The starting design was a 92-residue helical minibinder, set against the regulator of G-protein signaling 1-like protein from Octopus.

Target sequence: MANPKSWGQSFEFLIRSEDGVKLFKQYLKSQFCDENLDFWLAVENFRDNVDDDELAKQAGIIVKTYVSKKATRAVNLKAPNRERTVKAVEANAHRNVFDDAQKEIYDFMQRDPYVRFLKSEQYANACA

Starting binder sequence: MSFEEFKKKIEEILKKLFDDEKLLNRVIDLALKLVNDENVEQKRKIIMEKDGGEFTEEEVKKYVLFKAINAAKFDDLSELAERLEKKLKKVQ

In silico complex, binder last:
């Protein structure tokens, strides 16, 4: 019964737990902002698992899905960070190209929907 | 459908929820901040369609309010976000 309670100790514990991520994603869906978590996870996968010869292709997919102003599931990013990220991908899509955008979304999730999640029935039920 | 046509449709759905036209316009601008002519068809499907049919107007209002609240919170517009959260409770 201690695993869900550990998610309340830090956002890092929640987002690094497979079960935690599943529950948090369901909560974010109910709040219509699950694209933020999906973007964060896509960048984790991009950094850790994408082969060097696939970086340009996979970075382009992430930009078209989440980062460009024209993206289908665009996340909110401050304009300088969005512009810098898009330009960096166009110039050279290295492994760390999304790190600043990812941190901005991590910080937002930590300060707002994570706090609300800890007060939610979904989290309370998981802790029972 | 163009972005302007979609925006007007969303405005008509939300119009009764707001007495203040300026507030309505801010809500629409926040909720649709990342919608444009190039992605509007995908956005329309997300906002208005579900498996086996269409979302009701009440479901669309809820979605739009959540999107505006999320954008307001991201922009640190705390007073606006609180006002919209109160409106969201009334939609249910």
């Amino acid at each position: 019964m201690a695993n869900p309670k550990s998610w309340g100790q830090s956002f890092e514990f929640l987002i690094r737990s497979e079960d935690g991520v599943k529950l948090f994603k369901q909560y974010l869906k109910s709040q219509f902002c699950d694209e933020n978590l999906d973007f964060w996870l896509a960048v984790e996968n991009f950094r850790d698992n994408v082969d060097d010869d696939e970086l340009a292709k996979q970075a382009g997919i992430i930009v078209k899905t989440y980062v460009s102003k024209k993206a289908t599931r665009a996340v909110n990013l401050k304009a300088p960070n969005r512009e810098r990220t898009v330009k960096a991908v166009e110039a050279n899509a290295h492994r760390n190209v999304f790190d600043d955008a990812q941190k901005e979304i991590y910080d937002f999730m930590q300060r707002d929907p994570y706090v609300r999640f800890l007060k939610s029935e979904q989290y309370a039920n998981a802790c029972a | 459908m163009s972005f302007e046509e979609f925006k007007k449709k969303i405005e008509e759905i939300l119009k009764k929820l707001f007495d203040d036209e300026k507030l309505l316009n801010r809500v629409i601008d926040l909720a649709l901040k990342l919608v444009n002519d190039e992605n509007v068809e995908q956005k329309r499907k997300i906002i208005m369609e579900k498996d086996g049919g269409e979302f009701t107007e009440e479901e669309v209002k809820k979605y739009v309010l959540f999107k505006a609240i999320n954008a307001a919170k991201f922009d640190d517009l705390s007073e606006l976000a609180e006002r919209l959260e109160k409106k969201l409770k009334k939609v249910q």

All structures and outcomes described here were computed rather than measured, so each statement about binding is a prediction from a modeled interface.

The binder met the target mainly through its fourth helix. Along it, Lys62, Tyr63 and Phe66 gathered around the target's Phe32, with Phe66 also reaching Gln31. Binder Lys67 hydrogen-bonded to the Phe32 backbone and formed a salt bridge with target Glu35, while binder Asn70 bonded to the Gln31 backbone. Farther along, binder Lys73 paired with target Asp112, and binder Phe74 lay among the target's Asn76, Leu77, Lys78, Glu104 and Phe108. The binder's third helix and the loop before it engaged a target loop, from Lys69 to Ala74.

Each candidate was made from the best design so far, called the parent, and was compared with it.

## Candidate 1: Phe74Ile

With Phe74Ile, in the binder's fourth helix, computed binding went down sharply. The phenylalanine had lain between the target's Asn76–Lys78 loop segment and the helix bearing Glu104 and Phe108. With isoleucine, the binder could no longer be placed reliably. Isoleucine is hydrophobic too, but it is shorter and branches near the backbone, so it probably could not fill the space taken by a flat ring. The starting design remained the parent.

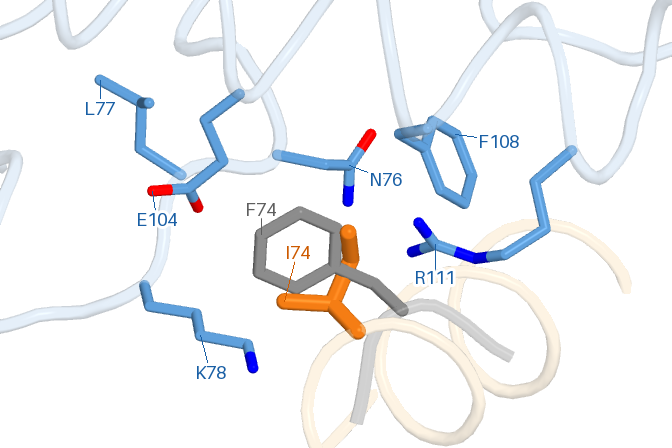
Phe74Ile beside target Asn76, Leu77, Lys78, Glu104, Phe108 and Arg111, with the old side chain in gray, the new one in orange and target residues in blue. The close-ups each come from a single predicted structure, whose polar contacts are dashed; some don't hold up in repeat predictions, and the text doesn't count them.

## Candidate 2: Ala71Gln

Ala71Gln, on the same helix, was predicted to be beneficial. Alanine had only grazed the target's Asn76, whereas the longer glutamine formed a hydrogen bond with it. Binder Asn70 also gained a bond to Asn76 and contact with target Phe108, which binder Lys73 ceased to touch. Amides can both donate and accept hydrogen bonds, which plausibly made them good partners for this asparagine. The candidate became the parent.

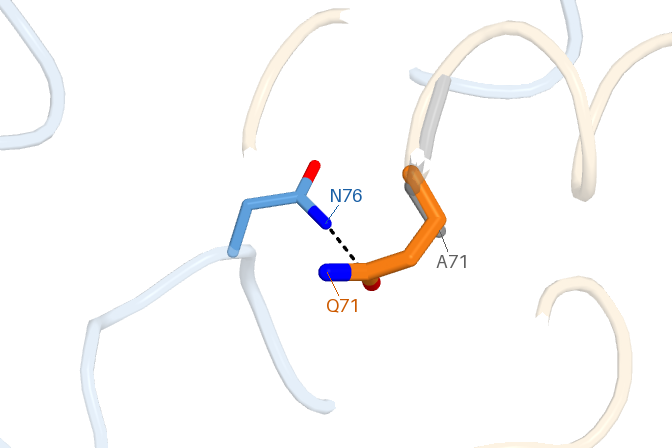
Ala71Gln and the target's Asn76.

## Candidate 3: Gln71Ser and Phe74Tyr

Together, Gln71Ser and Phe74Tyr scored far below the parent. Serine hardly reached target Asn76, and binder Asn70 lost both its bond to Asn76 and its contact with Phe108, returning to the target's Gln31 backbone. Tyrosine bonded to target Glu104 and the Asn76 backbone, but gave up the contact with Lys78 and a backbone hydrogen bond to Arg111 that Phe74 had made in the parent. Binder Lys33 also gained a bond to Asn76. The new polar contacts evidently did not offset the losses, although the cost could not be divided between the edits. Neither was kept.

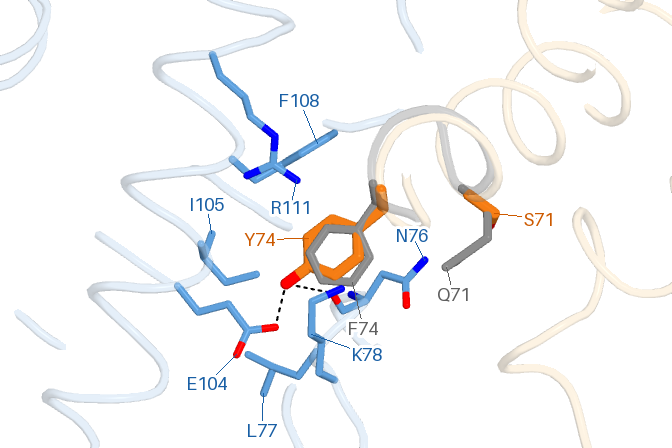
Phe74Tyr and Gln71Ser with target Asn76, Leu77, Lys78, Glu104, Ile105, Phe108 and Arg111.

## Candidate 4: Asn39Thr

The loop edit Asn39Thr was predicted to be neutral. Asparagine had hydrogen-bonded to the backbone of target Ala71. Threonine rested against target Lys70 instead, and binder Leu34 lost contact with target Ala74. This loop position seemed able to exchange one modest interaction for another, and the parent was retained.

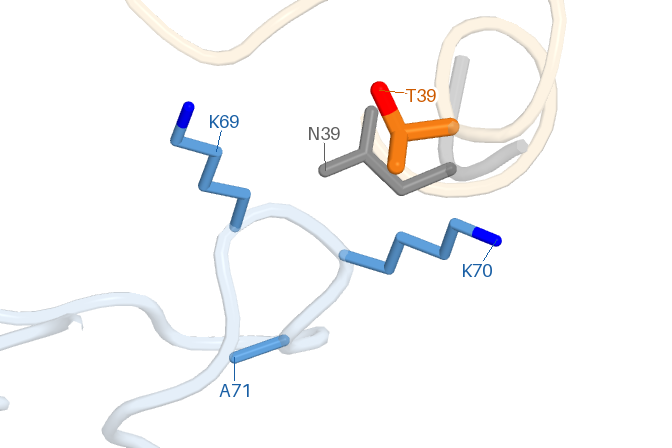
Asn39Thr near the target's Lys69, Lys70 and Ala71.

## Candidate 5: Asp76Thr

Asp76Thr, in the loop after the binder's fourth helix, was computed to be strongly unfavorable. The aspartate had formed a salt bridge with target Arg111, and the variant had no dependable bound arrangement. Neutral threonine cannot supply the countercharge to an arginine, which may explain the result, though a change in the loop's shape could also have contributed. The edit was discarded.

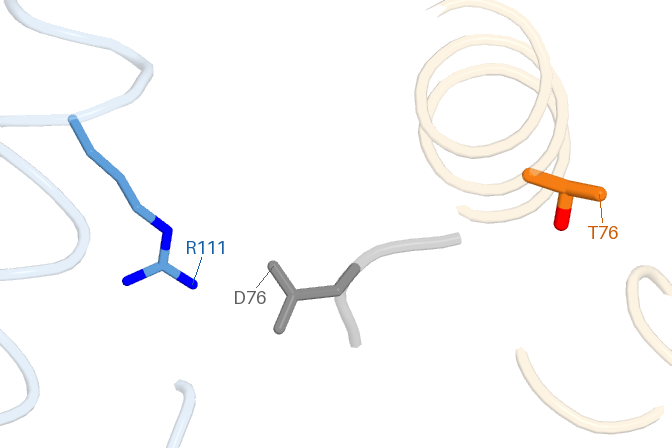
Asp76Thr and target Arg111, with the variant superimposed on the parent's pose.

## Candidate 6: Phe74Leu

Phe74Leu was expected to hurt binding severely. As with isoleucine, the ring's contacts around target Leu77 and Phe108 gave way to a complex that could not be modeled with confidence. Leucine branches farther from the backbone and suits helices well, so isoleucine's branching was unlikely to be the whole explanation. The site appeared to need the breadth of an aromatic ring, and Phe74 stayed.

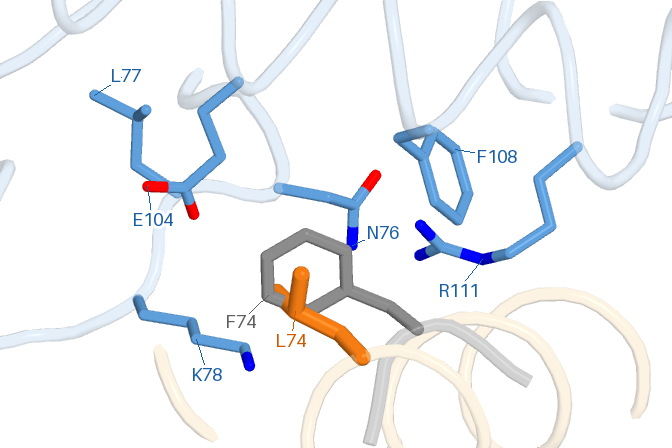
Phe74Leu among target Asn76, Leu77, Lys78, Glu104, Phe108 and Arg111.

## Candidate 7: Lys73Met

Computed binding fell steeply with Lys73Met, in the fourth helix. Methionine still lay against target Asp112 but could not form lysine's salt bridge, and the backbone bond from binder Phe74 to target Arg111 disappeared. The edit also removed a positive charge from the vicinity of target Arg116. Pairing with Asp112 apparently mattered more than relief of that repulsion, and the parent kept its lysine.

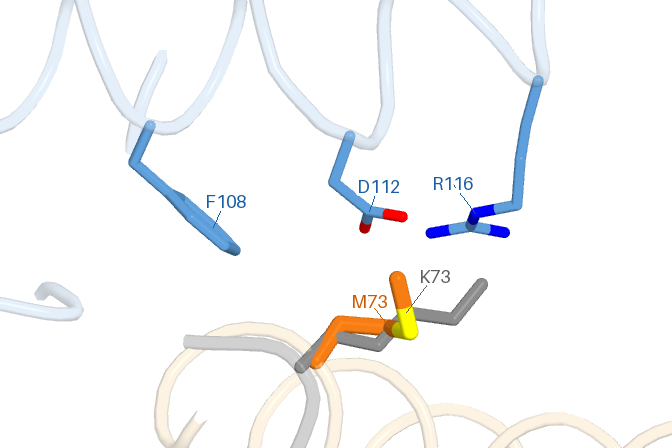
Lys73Met with the target's Phe108, Asp112 and Arg116.

## Candidate 8: Lys50Gln and Phe66Tyr

The combination of Lys50Gln, in the third helix, and Phe66Tyr, in the fourth, scored above the parent. Lys50 had made no persistent target contact, whereas glutamine lay against Phe32 and hydrogen-bonded to the backbone of target Lys29. Tyr66 preserved the ring's contacts with Gln31 and Phe32. Binder Asn70 gained contact with target Cys33, while the Phe74 backbone bond to Arg111 was lost. Fuller enclosure of Phe32 was a plausible source of the gain, but neither edit was tested alone. Both were carried forward.

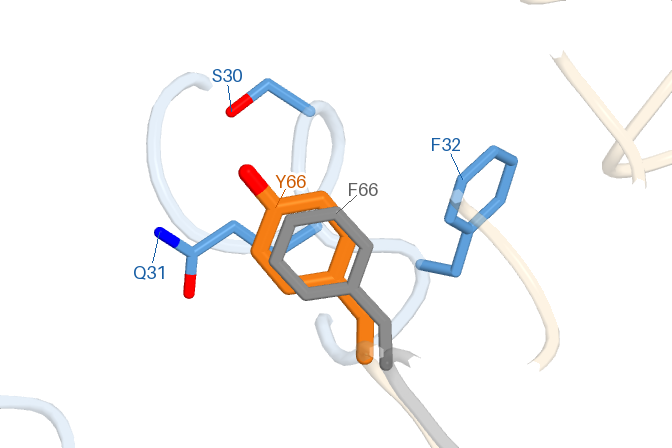
Phe66Tyr beside target Ser30, Gln31 and Phe32.

## Candidate 9: Glu85Val

Glu85Val, in the binder's fifth helix, was predicted to be highly deleterious. The glutamate had only brushed target Arg116, yet the variant yielded no trustworthy placement. So slight a contact did not explain so large an effect. Loss of longer-range attraction to the arginine, or valine's poor fit to a helix, may have contributed. The parent was unchanged.

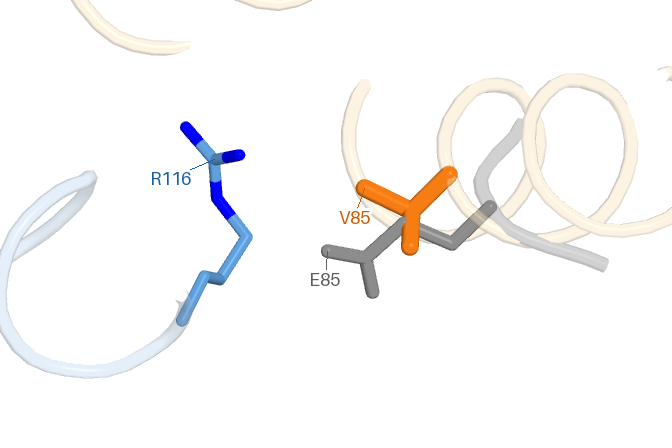
Glu85Val and the target's Arg116.

## Candidate 10: Lys67Leu

Lys67Leu, in the fourth helix, scored far below the parent. Lysine had lain against target Phe32, bonded to its backbone and paired with Glu35. With leucine, the binder's position became uncertain. Leucine could in principle replace the nonpolar part of lysine, but not the charged tip, which suggested that the polar interactions helped anchor the helix. The edit was dropped.

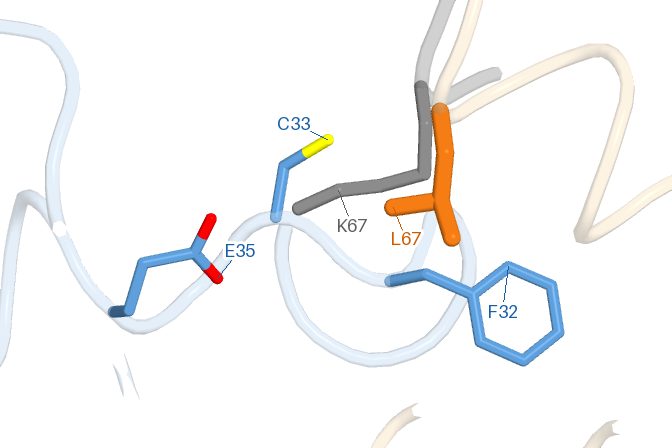
Lys67Leu near target Phe32, Cys33 and Glu35, with the variant overlaid on the parent's pose.

## Candidate 11: Asp51Gly

Computed binding went up with Asp51Gly, in the third helix. Neither aspartate nor glycine made lasting contact with the target, so the contacts offered no explanation. Removing a charge or freeing the backbone next to binder Gln50 might have helped indirectly, but this remained conjecture. The candidate became the new parent.

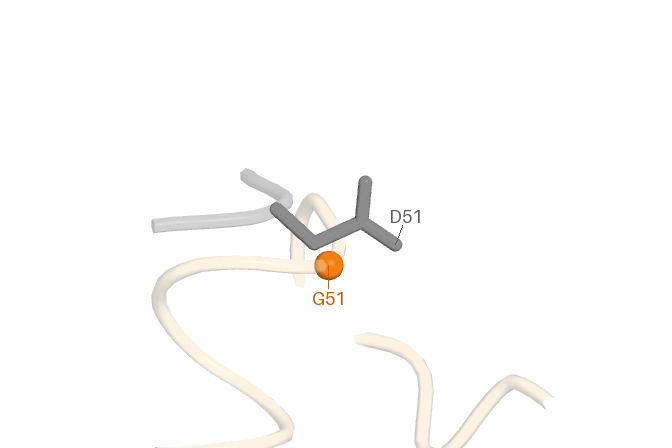
Asp51Gly, with no target residue close enough to be drawn.

## Candidate 12: Ile47Trp and Asn70Leu

Ile47Trp, in the third helix, and Asn70Leu, in the fourth, were jointly computed to be unfavorable. Ile47 had lightly touched target Phe32, but tryptophan found no stable contact. Leu70 stayed against target Cys33 and Phe108 and touched Asn76, without asparagine's hydrogen bond to it.

Other contacts shifted as well. Binder Ile46 left Phe32, Lys43 lost its bond to the target's Thr72 backbone, and Leu34 moved from target Ala74 to Asn76. Binder Asn36 gained a bond to the target's Ala71 backbone, and Asp37 a salt bridge with target Lys70. Either the bulky tryptophan or the missing amide could have been responsible for the predicted loss, and neither edit was retained.

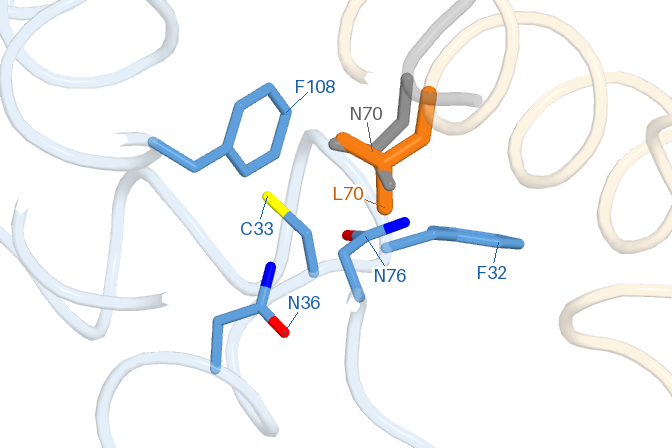
Asn70Leu with the target's Phe32, Cys33, Asn36, Asn76 and Phe108.

## Candidate 13: Gln42Met

Gln42Met, in the third helix, left computed binding essentially unchanged. Both side chains only skimmed target Thr72. Binder Asn39 gained contact with Thr72, while binder Glu59 lost contact with Phe32. Position 42 seemed too peripheral for its polarity to matter much, and the parent stood.

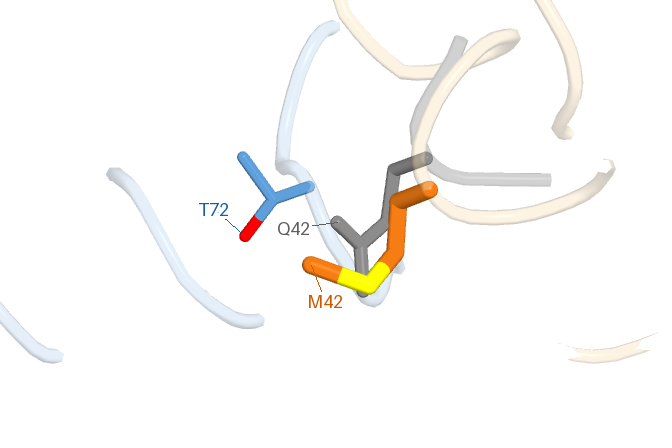
Gln42Met beside target Thr72.

## Candidate 14: Lys62Met and Tyr66Met

The fourth-helix edits Lys62Met and Tyr66Met were together expected to hurt binding. Position 62 stayed at the fringe of target Phe32 with either residue. Met66 kept tyrosine's contacts with Gln31 and Phe32, but binder Asn70 lost contact with target Cys33. A flexible chain may have supported this patch less well than a rigid ring, although an effect of the lost lysine could not be excluded. The pair was set aside.

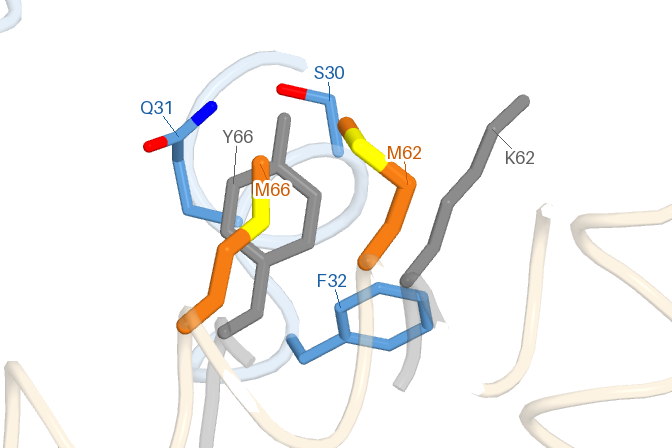
Tyr66Met and Lys62Met near target Ser30, Gln31 and Phe32.

## Candidate 15: Tyr63Glu

Tyr63Glu, also in the fourth helix, was predicted to weaken binding greatly. Tyrosine had rested against target Phe32, and with glutamate no reliable complex emerged. The edit replaced an aromatic surface with a negative charge, which is costly to shield from water and was probably a poor neighbor for the target's ring. Tyr63 was kept.

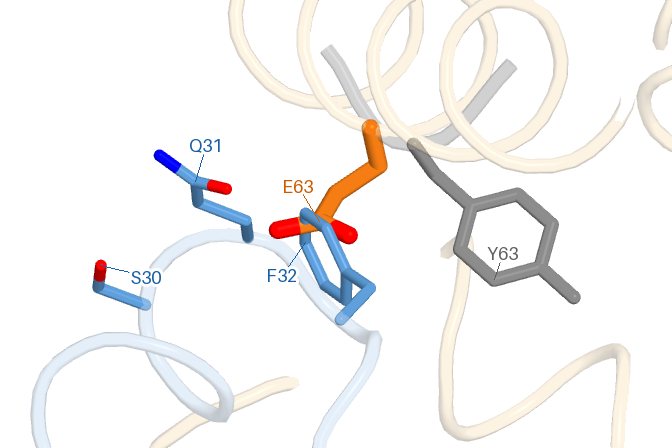
Tyr63Glu with target Ser30, Gln31 and Phe32, the variant being superimposed on the parent's pose.

## Candidate 16: Tyr66Gly

Tyr66Gly scored below the parent. Without a side chain, this fourth-helix position kept only marginal contact with target Gln31 and Phe32, and binder Glu59 also lost contact with Phe32. Reduced packing was the likely cause, perhaps compounded by glycine's tendency to loosen helices. The parent remained in place.

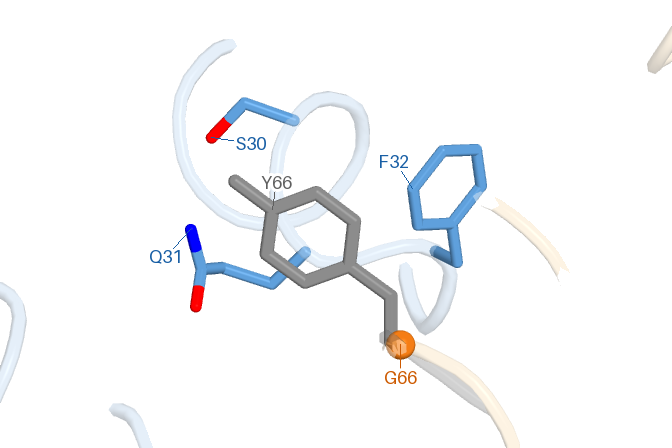
Tyr66Gly beside the target's Ser30, Gln31 and Phe32.

## The resulting design

The best design overall was candidate 11, which carried Lys50Gln, Asp51Gly, Phe66Tyr and Ala71Gln. Its computed binding was far above that of the starting design, and its interface was modeled with confidence.

Final binder sequence: MSFEEFKKKIEEILKKLFDDEKLLNRVIDLALKLVNDENVEQKRKIIMEQGGGEFTEEEVKKYVLYKAINQAKFDDLSELAERLEKKLKKVQ

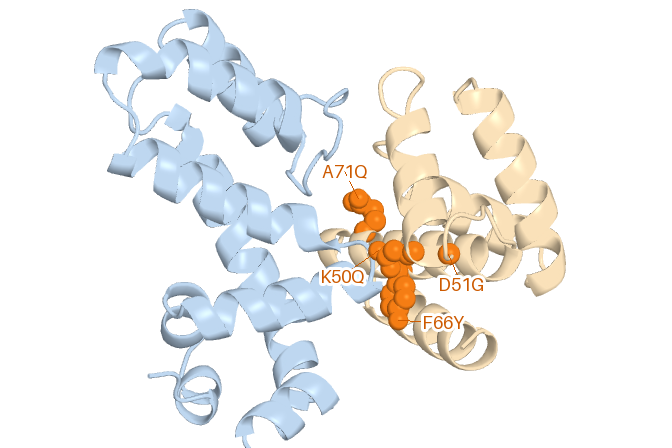
The whole final complex, with the target in pale blue, the binder in pale orange and the side chains that differ from the start as orange spheres.

## What the target wanted from a binder

The predictions favored an interface carried by the fourth helix, with aromatic rings at both ends of its contact surface. At one end, binder Tyr63 and an aromatic residue at 66 covered target Phe32, supported in the final design by Ile46, Gln50 and Glu59. At the other, position 74 favored phenylalanine against target Leu77 and Phe108. Between them, the amides of binder Asn70 and Gln71 suited target Asn76, with the clearest evidence at 71.

Charge pairing was favored too: binder Lys67 with target Glu35, Lys73 with Asp112 and, in an earlier parent, Asp76 with Arg111. Positions 39 and 42 tolerated the substitutions tried, and glycine at 51 was favored for reasons the contacts did not reveal.

The predictions argued against branched aliphatic residues at 74, a negative charge at 63, removal of the side chain at 66, and uncharged replacements for the salt-bridging residues. They also warned against valine in place of Glu85, a residue whose faint contact understated its computed importance.